Biochemist: The target is a NifU N-terminal domain-containing protein of the NIF iron-sulfur cluster assembly system, from Gammaproteobacteria: MGNNIATQHYSAQVEQYFRRPVLPMGRDIRGEAGSVRQGARICFAADVRNNCLRNVGFRALACPHIIAGCNRVAEQLEGAEVNALLAVAVQDLQAEFDIPIEKAGKLLIIHDALQACFADLQVNIATI

The starting binder is a nanobody, numbered sequentially along its chain: QVQLVESGGGLVQAGGSLRLSCAVSGRSIDDYAIGWFRQAPGKEREFVATILSIDDITLYADSVKGRFTISRDTAKNMVFLQMNSLKIEDTALYYCAVIGFITNYRYVYVDEVDYWGQGTQVTVSS

The predicted pose of the binder on its target:
Amino acid sequence: MGNNIATQHYSAQVEQYFRRPVLPMGRDIRGEAGSVRQGARICFAADVRNNCLRNVGFRALACPHIIAGCNRVAEQLEGAEVNALLAVAVQDLQAEFDIPIEKAGKLLIIHDALQACFADLQVNIATI
Amino acid sequence: QVQLVESGGGLVQAGGSLRLSCAVSGRSIDDYAIGWFRQAPGKEREFVATILSIDDITLYADSVKGRFTISRDTAKNMVFLQMNSLKIEDTALYYCAVIGFITNYRYVYVDEVDYWGQGTQVTVSS
């Protein structure tokens, strides 16, 4: 299971977050960004209740560093006000997880998926 | 639109080997995570293996680890499954698949597949 991954050295922080179970995610909003060619494909989704995010989850095609980052972001956003989608400082993840500089651009894909979630919220409001 | 065409299935004795091929048309395999699933008679379709270009990641189901090897050839736009030490239990219809997401690196579920091939039959006899 994950044979190529077992030979990589990842920090304890990355291992903790990377190995979190996949949780069911909400259905009210979703946003996707990136692609395999760009180095990550990421989709975030959540429910919205009383202007706050619930059941924040994601799916991804990405390396363990980015998956750990997505789990950390989902943890931060759970229960947060919807405007938090625009305020996540994805660059802070680089230091927290000791992410190599060559992967720093992939953190922007996380940001873009969150922005797409916020844009989806605006579309849902407009159609109600 | 992406199209997937499997080949290389057939009849083989237990302990033998077989190589499956998946020809991908329409888009480069560098744009996707490509994998193999299988469905034995009377059973649900199950994950076998996947490969993606991100960090050259490969994943295998526990039942095939050490016996099967997935690989890709970008110049031919093909993905291969080398199946060694075949068992009667490996008898199934094998599908090439474009996988949309692989979040936990433990198992790929059928609902994470974006596109399926038509399948190629592998039959392992005693």

Where does it sit?

Structural biologist: Its CDR loops cover target strands around Arg41 and Arg59 to Leu61, plus neighbouring loops and helices. All structures and outcomes here come from computation, not from experiment.

Biochemist: What does Ile102 to Pro do in the binder's CDR3?

Structural biologist: It is predicted to bind much worse. Proline still touches target Leu61 but lacks an amide hydrogen, which probably explains the lost backbone hydrogen bond with target Ala60.

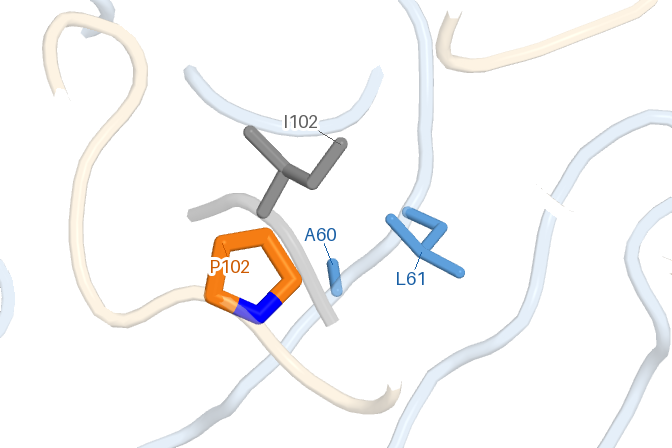
Ile102 to Pro beside Ala60 and Leu61, with the old side chain gray, the new one orange and target residues blue. Dashes in these pictures mark polar contacts in a single prediction; the discussion ignores those that don't recur across predictions.

Biochemist: Thr58 to Val, in CDR2?

Structural biologist: This variant is predicted to bind better and becomes the running best. Threonine only grazes the target's N-terminus, whereas valine makes a backbone hydrogen bond with target Asn4. Binder Tyr105 also gains contact with target Pro64, so the loops may settle differently.

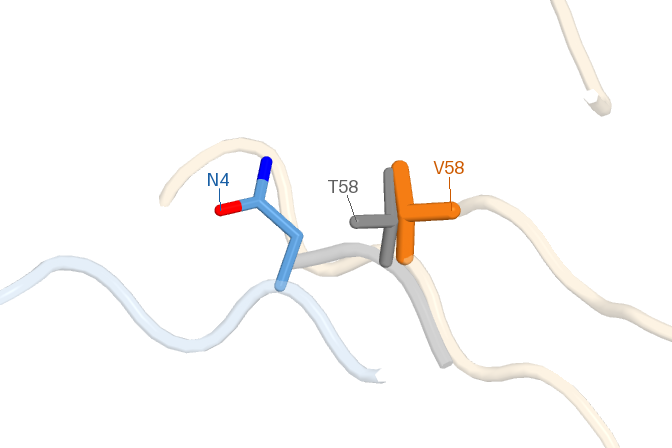
Thr58 to Val beside target Asn4.

Biochemist: Arg106 to Asp, in CDR3?

Structural biologist: Predicted binding is better, so it carries forward with Val58. Neither residue holds a steady target contact, leaving the gain unexplained, though a negative charge may suit this arginine-rich surface.

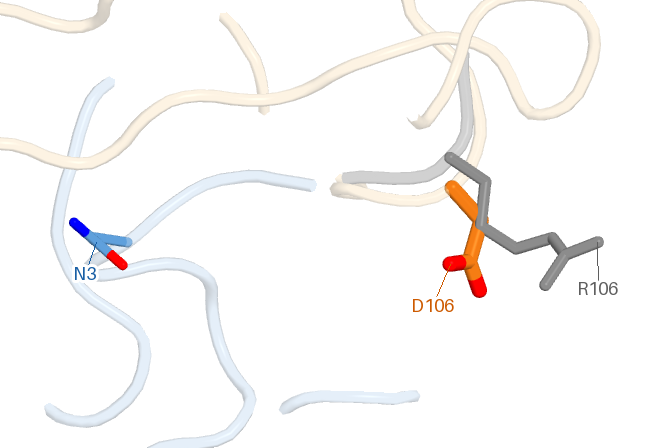
Arg106 to Asp with target Asn3.

Biochemist: Next door, Tyr105 to Met?

Structural biologist: The prediction is much worse binding. Methionine keeps tyrosine's contacts with target Phe18, Pro64 and Ile67, but loses the hydrogen bond to the target's Ala62 backbone. Greasy bulk alone seems insufficient.

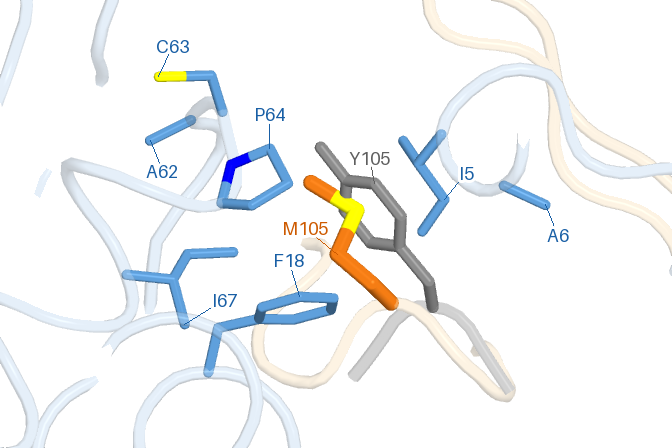
Tyr105 to Met among target Phe18, Ala62, Pro64 and Ile67.

Biochemist: And Tyr105 to Glu?

Structural biologist: It too is predicted to bind much worse than the running best. Glutamate merely brushes target Phe18 and Arg19, giving up both the hydrophobic contacts and the Ala62 bond. This patch apparently wants a ring with a hydrogen-bond donor.

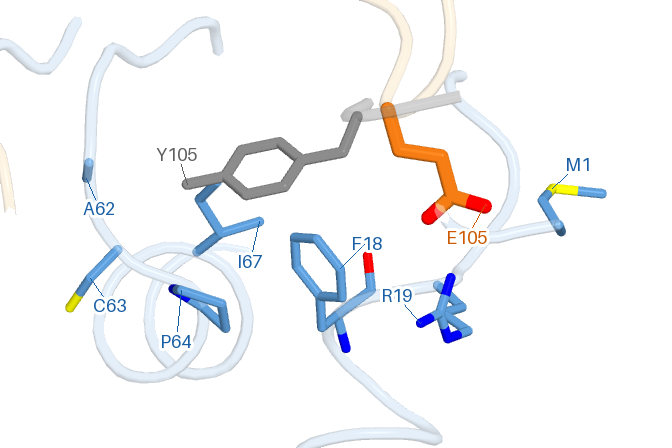
Tyr105 to Glu near target Phe18, Arg19, Ala62 and Pro64.

Biochemist: Asp55 to Thr, in CDR2?

Structural biologist: That is predicted to bind worse. Aspartate forms salt bridges with target Lys103 and Lys106, while neutral threonine finds no lasting partner. Binder Ala33 and Ile54 also leave target Leu61, suggesting the charge helps seat this side of the nanobody.

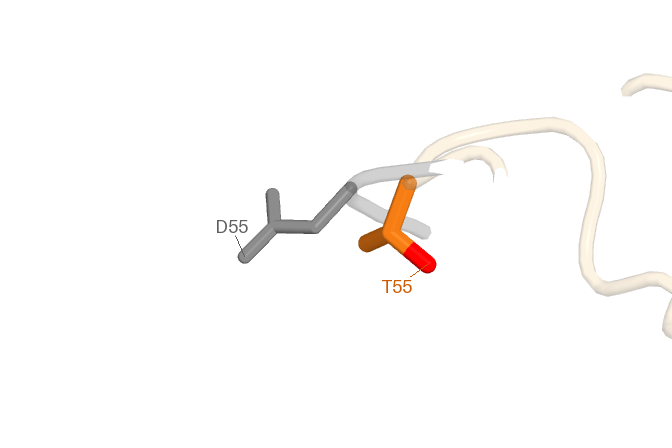
Asp55 to Thr, with the old binder laid onto the new pose and no target residue close enough to draw.

Biochemist: Phe101 to His, in CDR3?

Structural biologist: Much worse binding is predicted. Phenylalanine lies against target Arg41, Cys43, Arg59 and Ala60; the smaller, more polar histidine keeps only Arg59 and Ala60. Binder Thr103 also loses its hydrogen bonds to target Ala60, so the larger ring probably steadies the loop.

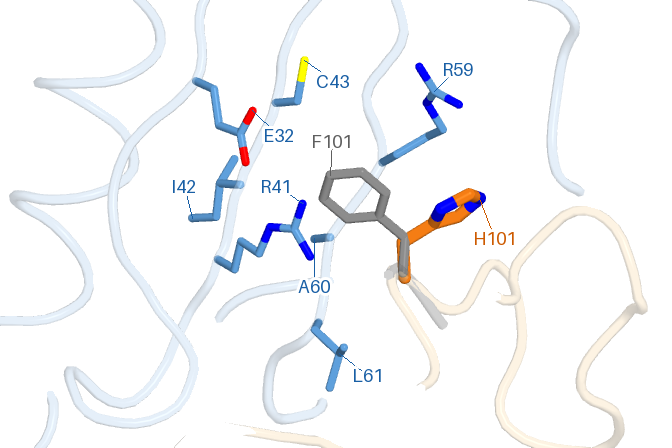
Phe101 to His near target Arg41, Cys43, Arg59 and Ala60.

Biochemist: Leu52 to Pro in CDR2, together with Gly100 to Leu in CDR3?

Structural biologist: The pair is predicted to bind much worse. Beforehand, Leu52 touches target Leu61 and the Gly100 backbone hydrogen-bonds to target Arg41. Afterwards, the nanobody cannot be placed reliably. Proline might distort CDR2, but neither substitution can be singled out.

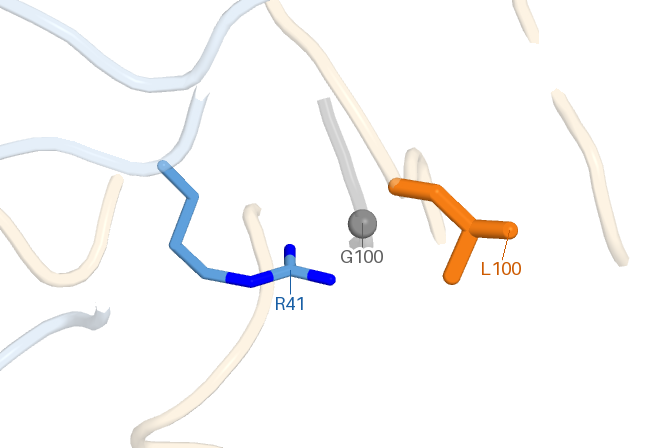
Gly100 to Leu beside target Arg41.

Biochemist: Ile57 to Thr, in CDR2?

Structural biologist: This one is predicted to bind worse. Isoleucine rests against target Cys63, a contact the smaller, polar threonine drops. The salt bridges from binder Asp55 to the target's lysines disappear too.

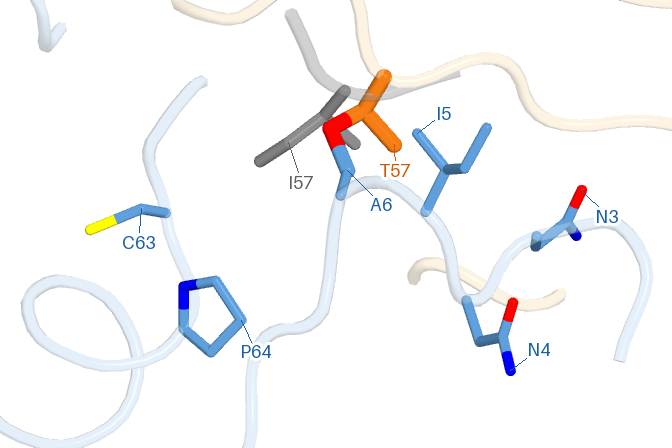
Ile57 to Thr near target Ile5, Cys63 and Pro64.

Biochemist: Ile57 to Leu, then?

Structural biologist: Predicted binding is much worse. Leucine keeps target Cys63 and adds Asn3 and Ile5, but binder Tyr105 loses target Pro64, and binder Glu112 loses its salt bridge with target Arg59. Taken with threonine, this suggests that isoleucine's shape matters as well as its hydrophobicity.

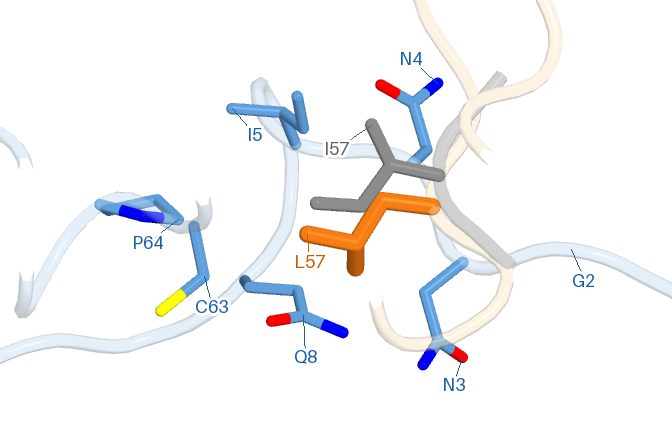
Ile57 to Leu near target Asn3, Ile5 and Cys63.

Biochemist: Phe101 to Val with Ile102 to Thr?

Structural biologist: Together they are predicted to bind much worse. Val101 no longer reaches target Cys43, and Thr102 keeps the backbone bond to target Ala60 but loses Leu61. Reduced hydrophobic cover is a plausible cause, though the shares cannot be separated.

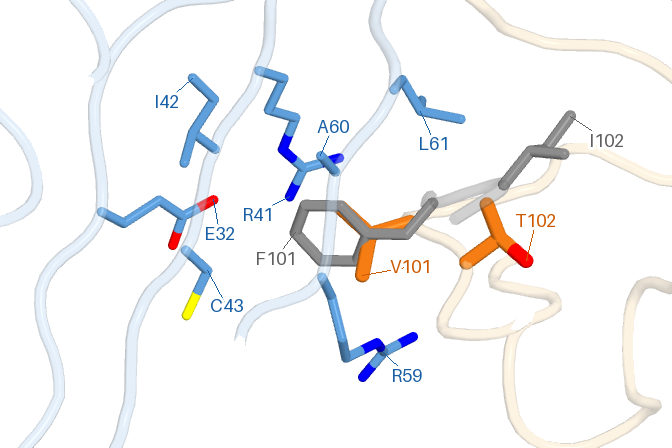
Phe101 to Val and Ile102 to Thr near target Cys43, Ala60 and Leu61.

Biochemist: Leu59 to Val in CDR2, with Glu112 to Tyr in CDR3?

Structural biologist: This variant is predicted to bind much worse. Val59 touches target Asn3, where leucine has no stable contact, and Tyr112 lies against target Arg59 without glutamate's salt bridge. Binder Thr103 also loses its bonds to target Ala60. Either substitution could be responsible.

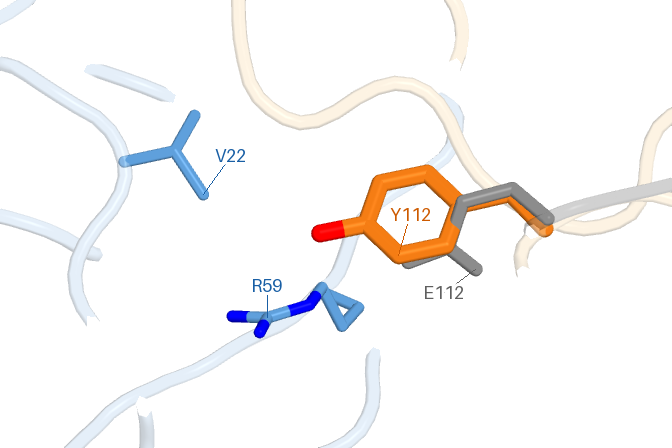
Glu112 to Tyr near target Val22 and Arg59.

Biochemist: Leu59 to Tyr on its own?

Structural biologist: It is predicted to bind much worse. Tyrosine also reaches target Asn3, but binder Thr103 loses its backbone bond with target Ala60, and binder Asp114 its salt bridge with target Arg41. The local contact does not explain those distant losses.

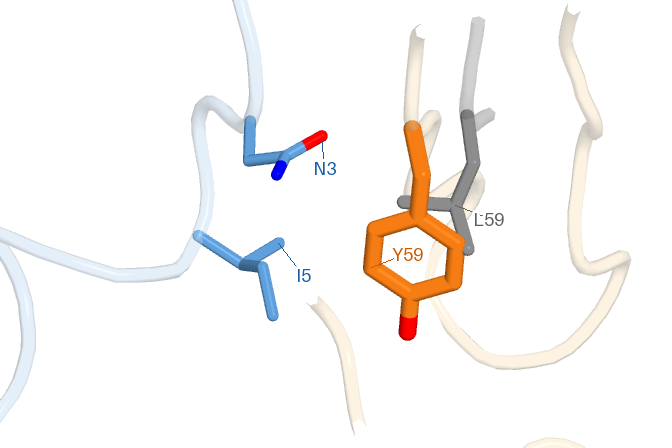
Leu59 to Tyr near target Asn3 and Ile5.

Biochemist: Phe101 to Gln?

Structural biologist: The prediction is much worse binding. Of phenylalanine's target partners, glutamine retains only Arg59, and binder Thr103 again loses its bonds to target Ala60. As with histidine and valine, the replacement seems unable to cover this strand surface.

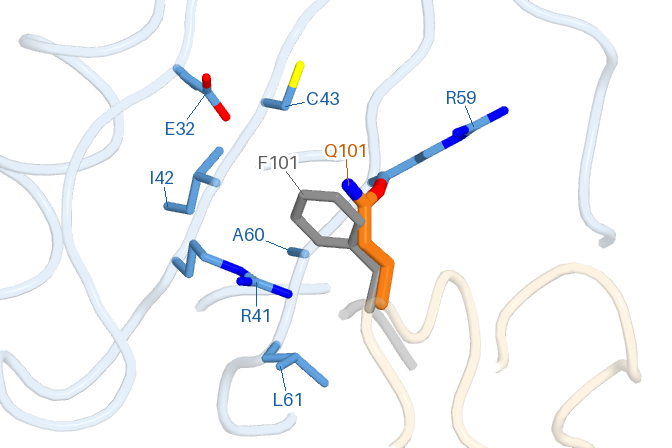
Phe101 to Gln near target Arg41, Cys43, Arg59 and Ala60.

Biochemist: Thr103 to Tyr, in CDR3?

Structural biologist: That is predicted to bind much worse. Threonine nestles against target Val22, Phe58 and Arg59 while hydrogen-bonding to the Ala60 backbone. Tyrosine keeps only Val22, and is probably too large for the space.

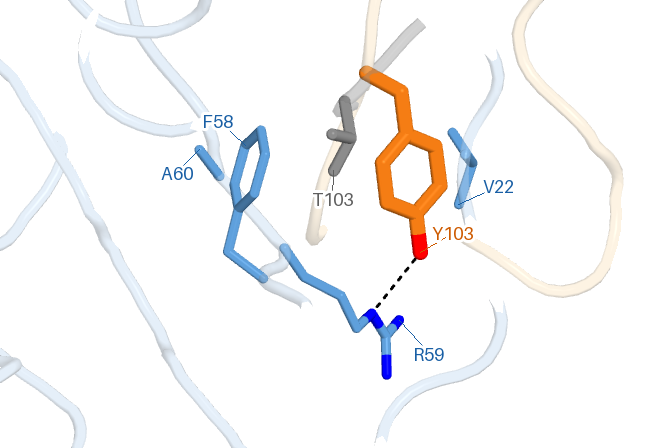
Thr103 to Tyr among target Val22, Phe58, Arg59 and Ala60.

Biochemist: Gly100 to Gln with Tyr109 to Leu, both in CDR3?

Structural biologist: The pair is predicted to bind better and joins the running best. Gln100 leans against target Arg41, replacing glycine's backbone hydrogen bond, while position 109 has no lasting target contact either way. Binder Asp114 loses its bridge to Arg41, but binder Asn104 and Tyr107 gain hydrogen bonds to the target backbone at Arg20 and Val22, respectively. CDR3 may sit more snugly, though neither substitution can be credited alone.

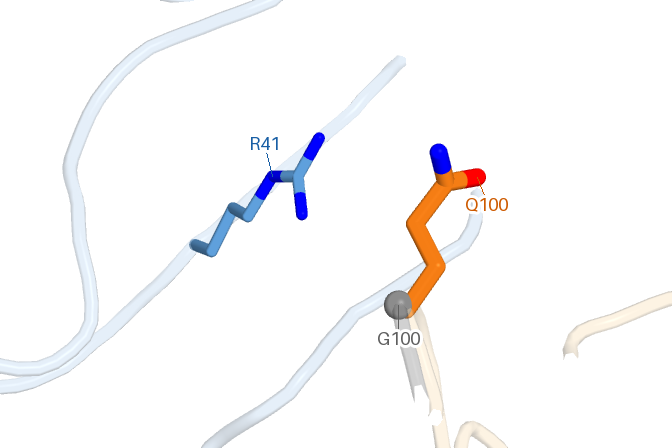
Gly100 to Gln beside target Arg41.

Biochemist: Asn104 to Val?

Structural biologist: Predicted binding is worse. Valine touches target Val22 but gives up asparagine's hydrogen bond to the target's Arg20 backbone, and binder Tyr107 loses its hold on Val22. A polar side chain seems to suit this loop edge.

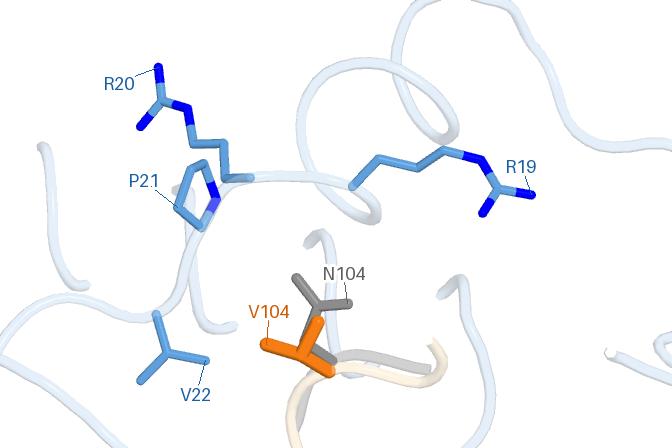
Asn104 to Val near target Arg20, Pro21 and Val22.

Biochemist: Which design is best overall?

Structural biologist: The one combining Thr58 to Val, Arg106 to Asp, Gly100 to Gln and Tyr109 to Leu. It is predicted to bind much better than the start, with a confidently modelled interface: QVQLVESGGGLVQAGGSLRLSCAVSGRSIDDYAIGWFRQAPGKEREFVATILSIDDIVLYADSVKGRFTISRDTAKNMVFLQMNSLKIEDTALYYCAVIQFITNYDYVLVDEVDYWGQGTQVTVSS

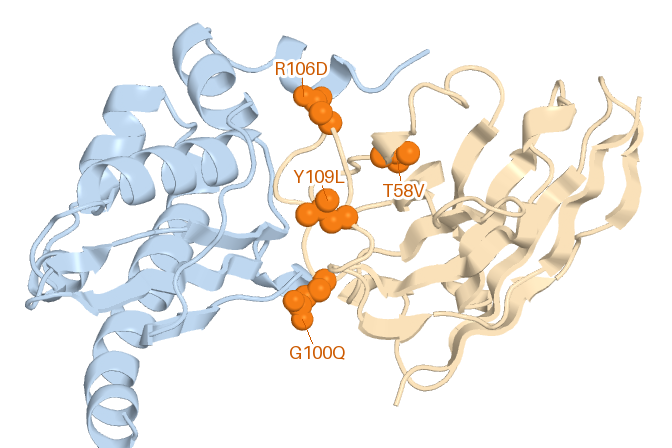
The whole final complex, with the target pale blue, the binder pale orange and side chains differing from the start as orange spheres.

Biochemist: So what does this target want from a binder?

Structural biologist: The predictions favor a CDR3 laid closely along the target's strand at Ala60. That means binder Phe101 spanning target Arg41, Cys43 and Arg59, Ile102 offering a backbone hydrogen bond and hydrophobic bulk, and a small, hydrogen-bonding Thr103. Binder Asn104 supplies a polar link to the target's Arg20 backbone, and Tyr105 brings a ring to target Phe18, Pro64 and Ile67 while bonding to Ala62.

In CDR2, they favor isoleucine at 57, valine at 58 and leucine at 59. Around the rim, acidic residues meet the target's basic ones: in the final model, binder Asp31 pairs with Arg37, Asp55 with Lys103 and Lys106, Asp106 with Arg19, and Glu112 with Arg59.

The predictions argue against proline at binder position 102, smaller or polar residues at 101, bulk at 103, replacing Tyr105 or Asn104, and neutralizing Asp55. Above all, avoid changes that loosen CDR3 from the target's Ala60 backbone, even when they add a contact elsewhere.